# Side-chain swaps in a minibinder for a RES domain-containing protein

The target was a RES domain-containing protein from Cytophagales.

Target sequence: MRYFRLYEAIEGRNGLGYSLGPARWNQFGTPIIYACSATALNFLELLSIKGPVVTQSKWKLSVLEISGEIPELDPDFLPTDWKNRPYPRSTQEFGTTWAKGMVSPVLKIPSIRIPKNSYPSEHNLLINPLHKEFTDKVRLMEELDVTFEVNS

Starting binder sequence: MSELLDLSIDPDKITLEEFVEHYRKYLKDEGFGEIAEHTQSEQQLRGFKKEFVDYLKEKKKQQ

Backbone model:
């Protein structure tokens, strides 16, 4: 199944690169790669987080192939505050525990950018780059140079 | 908070080698040690050091 990841085209970065966080689903020090089931959702995510300054950067879109079955977060277990900014401890602890516990190499999660009834048809993906199955599960297929087209 | 974020560390003086030693000890303590060492280039580790330093400075300001 194909997934999409936008990243800023800064020297030294690559399509499977990751940061130490923190972010919505990880505490600082626990790496998680974030990807989307659709390219449009990925653009919406970054535009929503960073705003129009995204047009001042060069971006790459990574196309990832995820093999095998992909487990899903049950939306009934979403914390009531999961959409908050600053990012809530509830979702950060969940993703951190999931990663440190080596539960799975990947996990489907809802996106706050789209209606809940679109999940799981449209979703975000958490990827644990430190999982022993990561290199077997996740493949970088291609990268495209892209820009945000805002005010066009 | 994790053991990675150690407020006794001087973010202006830590070298790359000292950061990598600290980070790899943290990952080993968390159960990621062997896999993490094989999956990280020097370039990624330099990026992680910058993230660590920036985050540590921010947390020291909130003290």
């Amino acid at each position: 199944m194909r997934y999409f990841r936008l990243y800023e085209a800064i020297e030294g970065r690559n399509g499977l690169g990751y940061s130490l966080g923190p972010a919505r689903w990880n505490q600082f020090g626990t790496p998680i790669i974030y990807a989307c089931s659709a390219t449009a959702l990925n653009f919406l995510e970054l535009l929503s987080i960073k705003g129009p300054v995204v047009t001042q950067s060069k971006w790459k879109l990574s196309v990832l192939e995820i093999s095998g079955e992909i487990p899903e977060l049950d939306p009934d277990f979403l914390p009531t505050d999961w959409k908050n900014r600053p990012y809530p401890r509830s979702t950060q602890e969940f993703g951190t525990t999931w990663a440190k516990g080596m539960v799975s190499p990947v996990l489907k999660i809802p996106s706050i950018r789209i209606p809940k009834n679109s999940y799981p048809s449209e979703h975000n993906l958490l990827i644990n780059p430190l999982h022993k199955e990561f290199t077997d599960k996740v493949r970088l297929m291609e990268e495209l140079d892209v820009t945000f087209e805002v005010n066009s | 908070m994790s053991e990675l974020l150690d407020l006794s560390i001087d973010p202006d003086k830590i070298t790359l080698e000292e950061f990598v030693e600290h980070y790899r000890k943290y990952l080993k303590d968390e159960g990621f040690g062997e896999i993490a060492e094989h999956t990280q280039s020097e370039q990624q580790l330099r990026g992680f050091k910058k993230e660590f330093v920036d985050y540590l400075k921010e947390k020291k300001k909130q003290q």

Nothing was measured in a lab: the structures and the effect of every swap were a model's predictions.

## Step 1: Y26T and Y55I

Y26T with Y55I was predicted to be damaging, so the starting design remained the template. The binder's Y26 had lain against target G29 and hydrogen-bonded to its backbone, while Y55 rested on target P22 and F28. The variant had no reliable pose; perhaps the shorter side chains could not reach those partners.

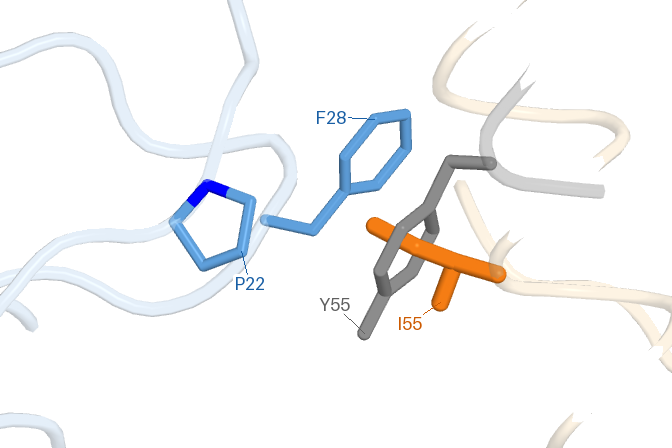
Y55I beside target P22 and F28, with the old side chain gray, the new one orange and target residues blue. These views use one predicted model apiece and draw its polar contacts as dashes; the description keeps to bonds found in a majority of the models.

## Step 2: Y26N and I35Y

Y26N with I35Y was predicted to be tolerated, with little net change, and was not kept. N26 lost target G29, and Y35 retained target K132 but not L130. The binder's A36 picked up L130, possibly offsetting those losses.

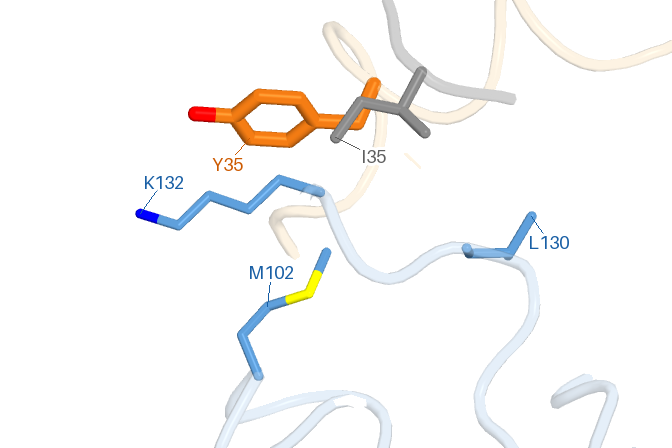
I35Y near target M102, L130 and K132.

## Step 3: E30M

E30M made the design more likely to bind, by the model, and entered the template. This first-helix position gave up a salt bridge to target K100 but still lay against it, and binder L4 gained target G29. Methionine may have suited the lysine's hydrocarbon stem.

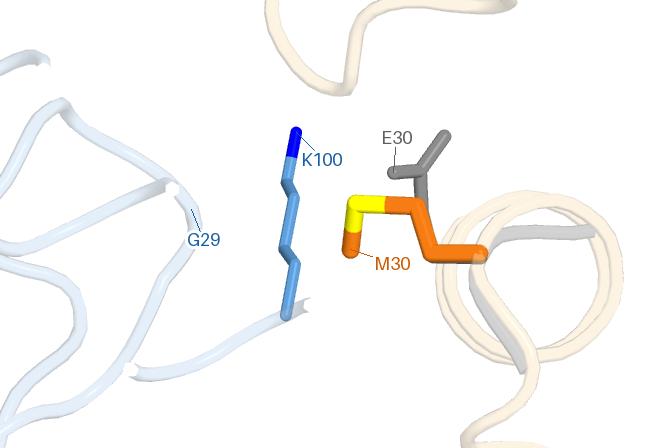
E30M beside target G29 and K100.

## Step 4: Y23F and Y55W

Together, Y23F and Y55W were predicted to destabilize the complex severely and were dropped. Y23 had touched target L20, and Y55 target P22 and F28. The lost hydroxyl or the larger ring could have been responsible, but no dependable pose emerged to show which.

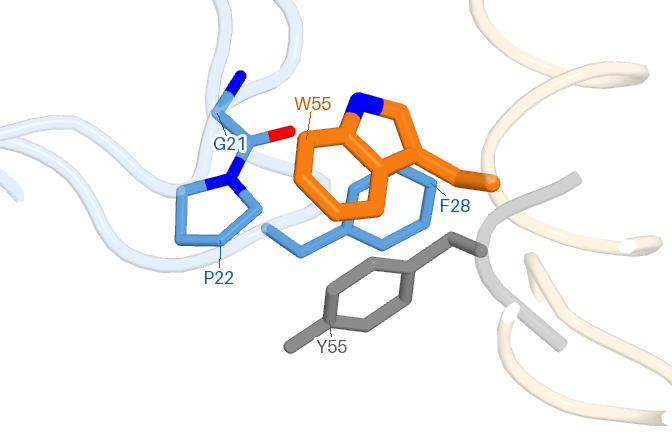
Y55W near target G21, P22 and F28.

## Step 5: G31Y

G31Y left the design far less likely to bind, by the model, and the template stood. G31, just past the first helix, had made no steady target contact, and the variant could not be placed confidently. A bulky ring may have fitted poorly in this version of the loop.

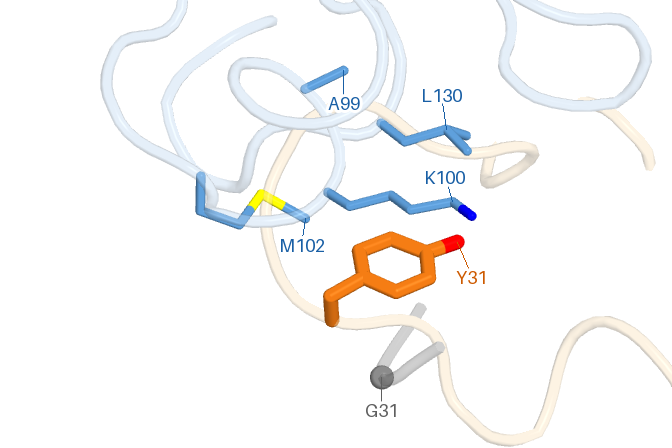
G31Y laid onto the earlier pose, near target A99, K100, M102 and L130.

## Step 6: M1F and F48D

The pair M1F and F48D was predicted to be damaging and was set aside. M1 had only grazed target K100, whereas F48, in the second helix, had sat on target Y18 and L20. A charge on that hydrophobic patch seemed the likelier problem, though the variant's pose was uncertain.

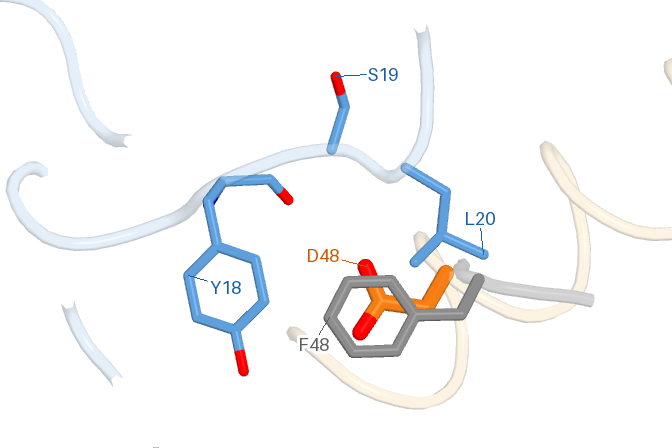
F48D beside target Y18, S19 and L20.

## Step 7: E51Q

E51Q was predicted to be highly damaging and was discarded. E51 had nestled against target S19 and L20, hydrogen-bonding to the L20 backbone. Glutamine is similar in size yet gave no reliable pose, suggesting that the site favored a charged carboxylate, the stronger hydrogen-bond acceptor.

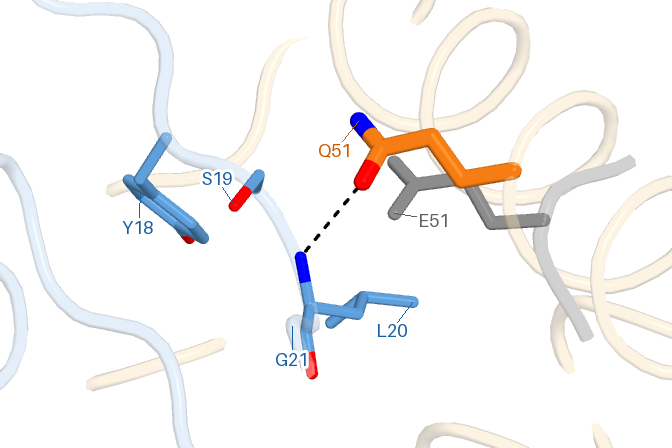
E51Q alongside target Y18, S19, L20 and G21.

## Step 8: M30N and G31Y

M30N with G31Y was predicted to stabilize the complex greatly, and both joined the template. N30 stayed against target K100, while Y31 settled among target A99, K100, M102 and L130. Binder F32 gained a backbone-to-backbone hydrogen bond with K100, and Y26 a hydrogen bond to target T30, although Q40 lost its bond to target Y18.

This variant differed from step 5's only at position 30, so the tyrosine's fate depended on its neighbor. The smaller, polar asparagine may have let the loop turn to seat the ring.

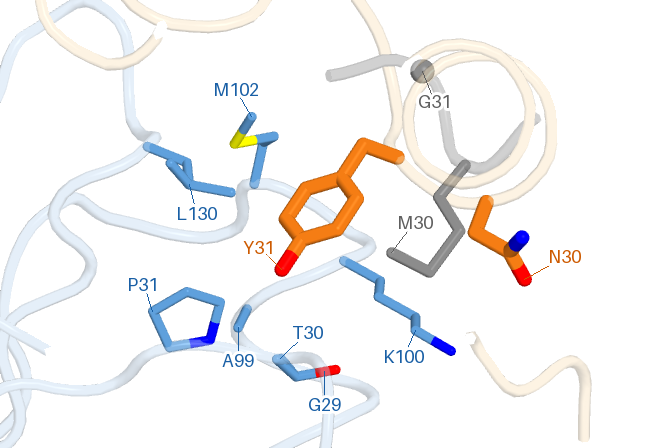
G31Y and M30N, with target residues including A99, K100, M102 and L130.

## Step 9: Y31G and F32L

With Y31G and F32L, binding became far less likely, by the model, and neither was kept. G31 only brushed target K100 and M102. L32 touched target K100 and L130 but lacked F32's backbone bond, and binder A36 lost its own backbone bond to L130. Removing both rings apparently unseated the loop.

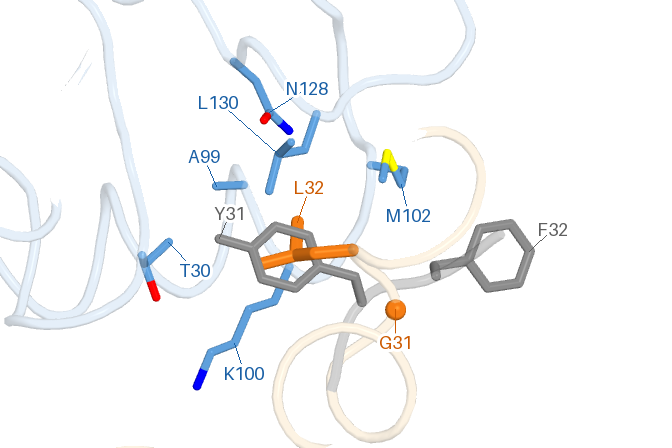
F32L and Y31G near target K100, M102 and L130, with the old binder laid onto the new pose.

## Step 10: E3D, I35L, Q40N and Y55E

The combination of E3D, I35L, Q40N and Y55E was predicted to be advantageous and became the template. N40 hydrogen-bonded to target Y18, where Q40 had lacked a steady partner, and E55 kept target F28 but released P22. L35 only skimmed target L130, which I35 had pressed against, and position 3 stayed unengaged.

Elsewhere, binder L5 reached target F28, L27 reached target L130, and E51 added a hydrogen bond to target S19. No single swap could be credited.

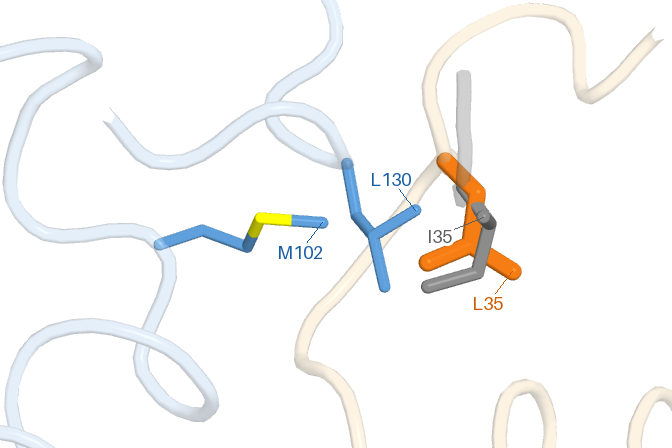
I35L near target M102 and L130.

## Step 11: L35E

L35E was predicted to destabilize the complex and was rejected. The leucine's light contacts with target M102, L130 and K132 disappeared, as did binder L27's contact and A36's backbone bond with L130. A charge here probably disturbed the surrounding loop.

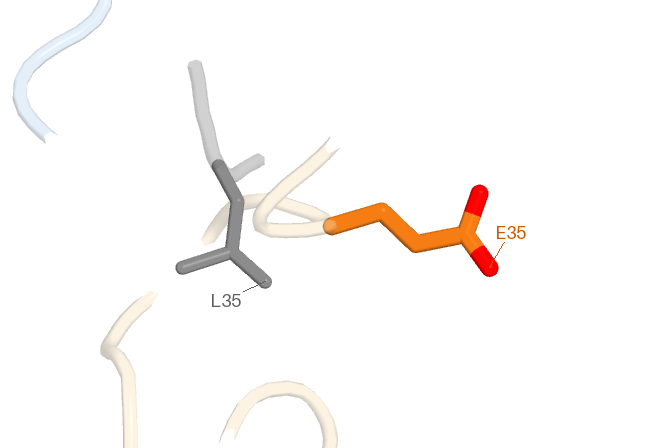
L35E, with the old binder laid onto the new pose and no target residue close enough to draw.

## Step 12: L5E

L5E was predicted to be roughly neutral, leaving the template unchanged. Unlike leucine, E5 hardly reached target F28, and binder L4 lost that ring too. These N-terminal contacts seemed to contribute little.

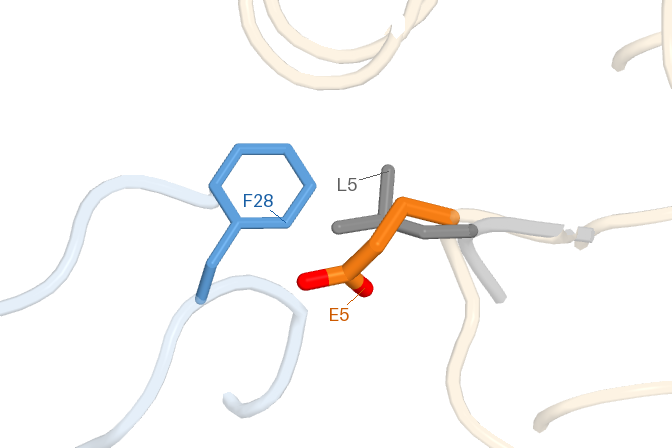
L5E beside target F28.

## Step 13: N30E, Y31G, A36P and N40Q

N30E, Y31G, A36P and N40Q together made binding less likely, by the model, and were dropped. The pose shifted. E30 formed a salt bridge with target K100, but G31 made only faint contacts and Q40 lost target Y18. P36, which has no backbone NH to donate, touched target P129 and L130 without alanine's hydrogen bond. Binder Y26 and F32 also lost their bonds to K100, and the new contacts apparently could not compensate.

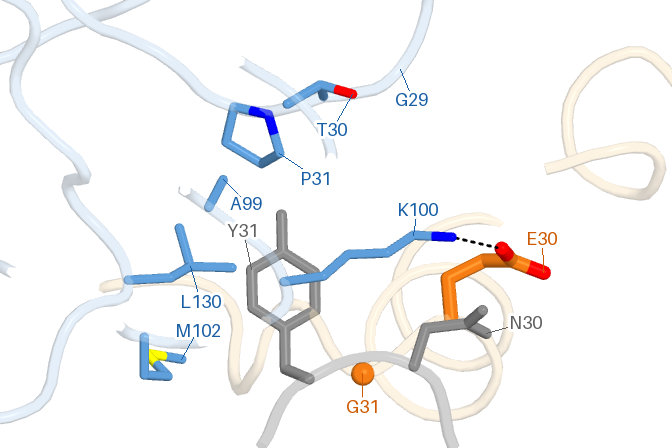
Y31G and N30E, with target residues including A99, K100, M102 and L130.

## Step 14: L4D, L5V, L35M and E55R

The set L4D, L5V, L35M and E55R was predicted to be severely damaging, so the template stayed. Binder L4, L5 and E55 had all leaned on target F28, while L35 lay near target M102 and L130. Altering so much around F28, including a charge reversal, may have hurt, but without a trustworthy pose the cause remained open.

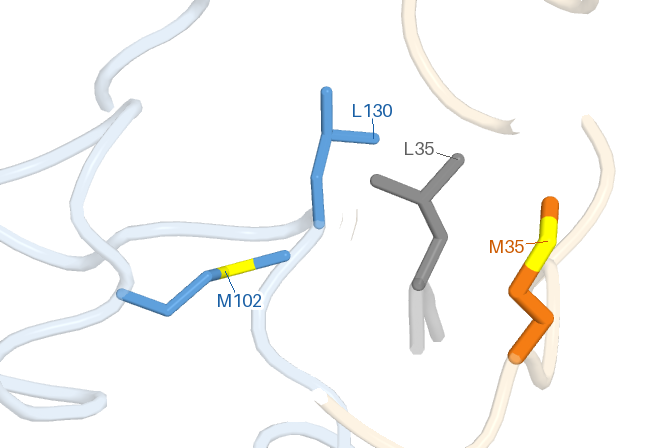
L35M laid onto the earlier pose, near target M102 and L130.

## Step 15: Y31G and L35I

Y31G with L35I was predicted to destabilize the complex sharply and was not adopted. Position 35 remained marginal, but G31 kept only a trace of the tyrosine's contacts, at target M102. Binder Y26 and F32 again lost their hydrogen bonds to target K100. Since isoleucine had been present in step 8, the missing ring was the likelier cause.

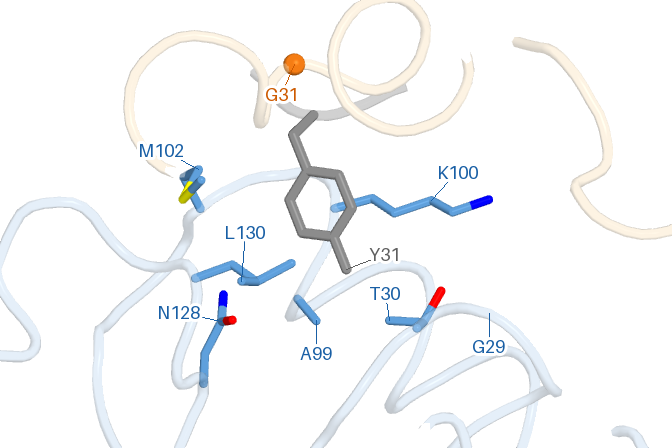
Y31G, with target residues including A99, K100, M102 and L130.

## Step 16: H38N, N40F, Q43A and F48I

Combining H38N, N40F, Q43A and F48I was predicted to be damaging, and none was carried forward. F40 touched target Y18 but could not replace asparagine's hydrogen bond. The smaller I48 held target L20 while losing Y18 and S19, and binder Y26 let go of target G29. Positions 38 and 43 had made only glancing contacts, so they probably mattered less.

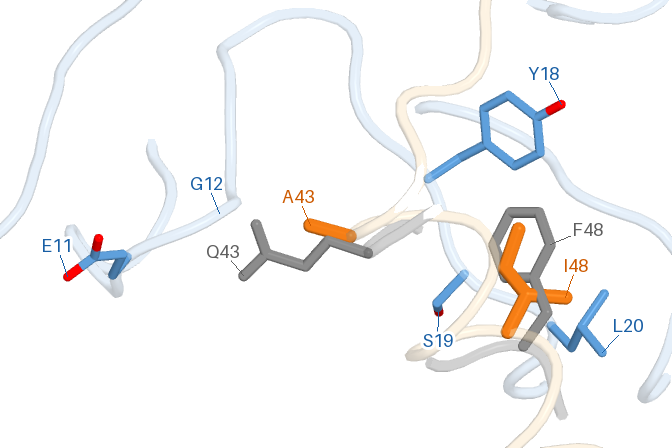
F48I and Q43A with target E11, G12, Y18, S19 and L20.

## Step 17: F32L and E55L

After F32L and E55L, the design was much less likely to bind, by the model, and both were discarded. F32 had covered target G101 and M102 while bonding to the K100 backbone, and E55 had met target F28. No reliable pose explained the drop, though leucine may have been a poor substitute for the flat ring.

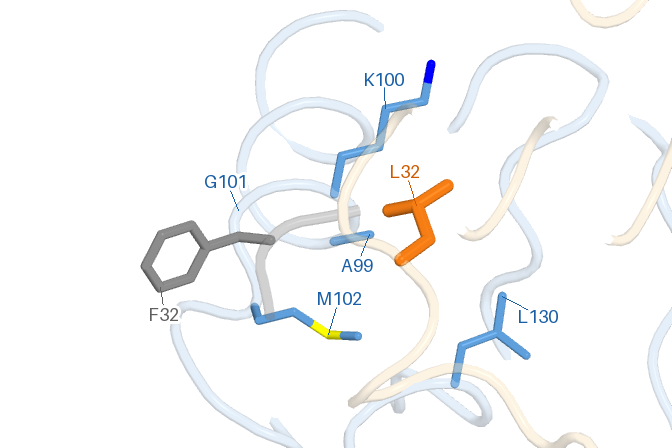
F32L laid onto the earlier pose, near target K100, G101 and M102.

## The final design

The best design came from step 10 and was far more likely to bind than the start, by the model. It carried E3D, E30N, G31Y, I35L, Q40N and Y55E.

Final sequence: MSDLLDLSIDPDKITLEEFVEHYRKYLKDNYFGELAEHTNSEQQLRGFKKEFVDELKEKKKQQ

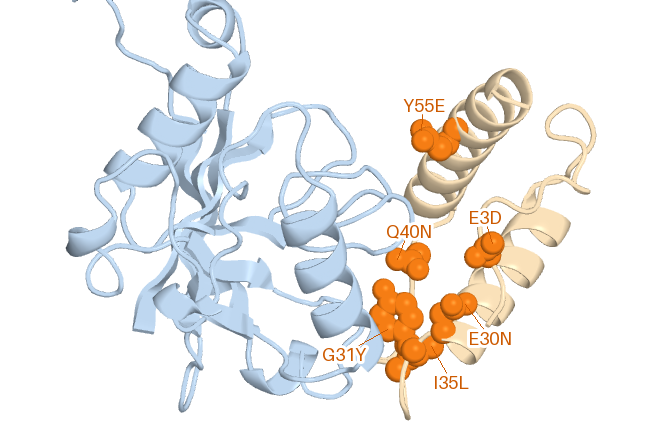
The final complex, with the target pale blue, the binder pale orange and side chains that differ from the start as orange spheres.

## What this target wanted

Around target A99 to M102 and L130, the predictions favored an aromatic binder loop, Y31 and F32, with backbone hydrogen bonds from F32 and A36. The tyrosine was favored beside asparagine at position 30 and strongly disfavored beside methionine. Binder Y26 and L27 added nearby contacts.

Along target Y18 to L20, they favored a carboxylate at binder position 51. Grouped swaps also pointed, less firmly, to aromatic rings at 23 and 48 and a short hydrogen-bonding amide at 40. Target F28 accepted tyrosine or glutamate at binder position 55, and its contact with L5 appeared dispensable.

The clearest things to avoid, by the model, were glutamine at 51 and glutamate at 35. Every variant that removed a ring from 31, 32 or 48 also fared worse, though always alongside other swaps.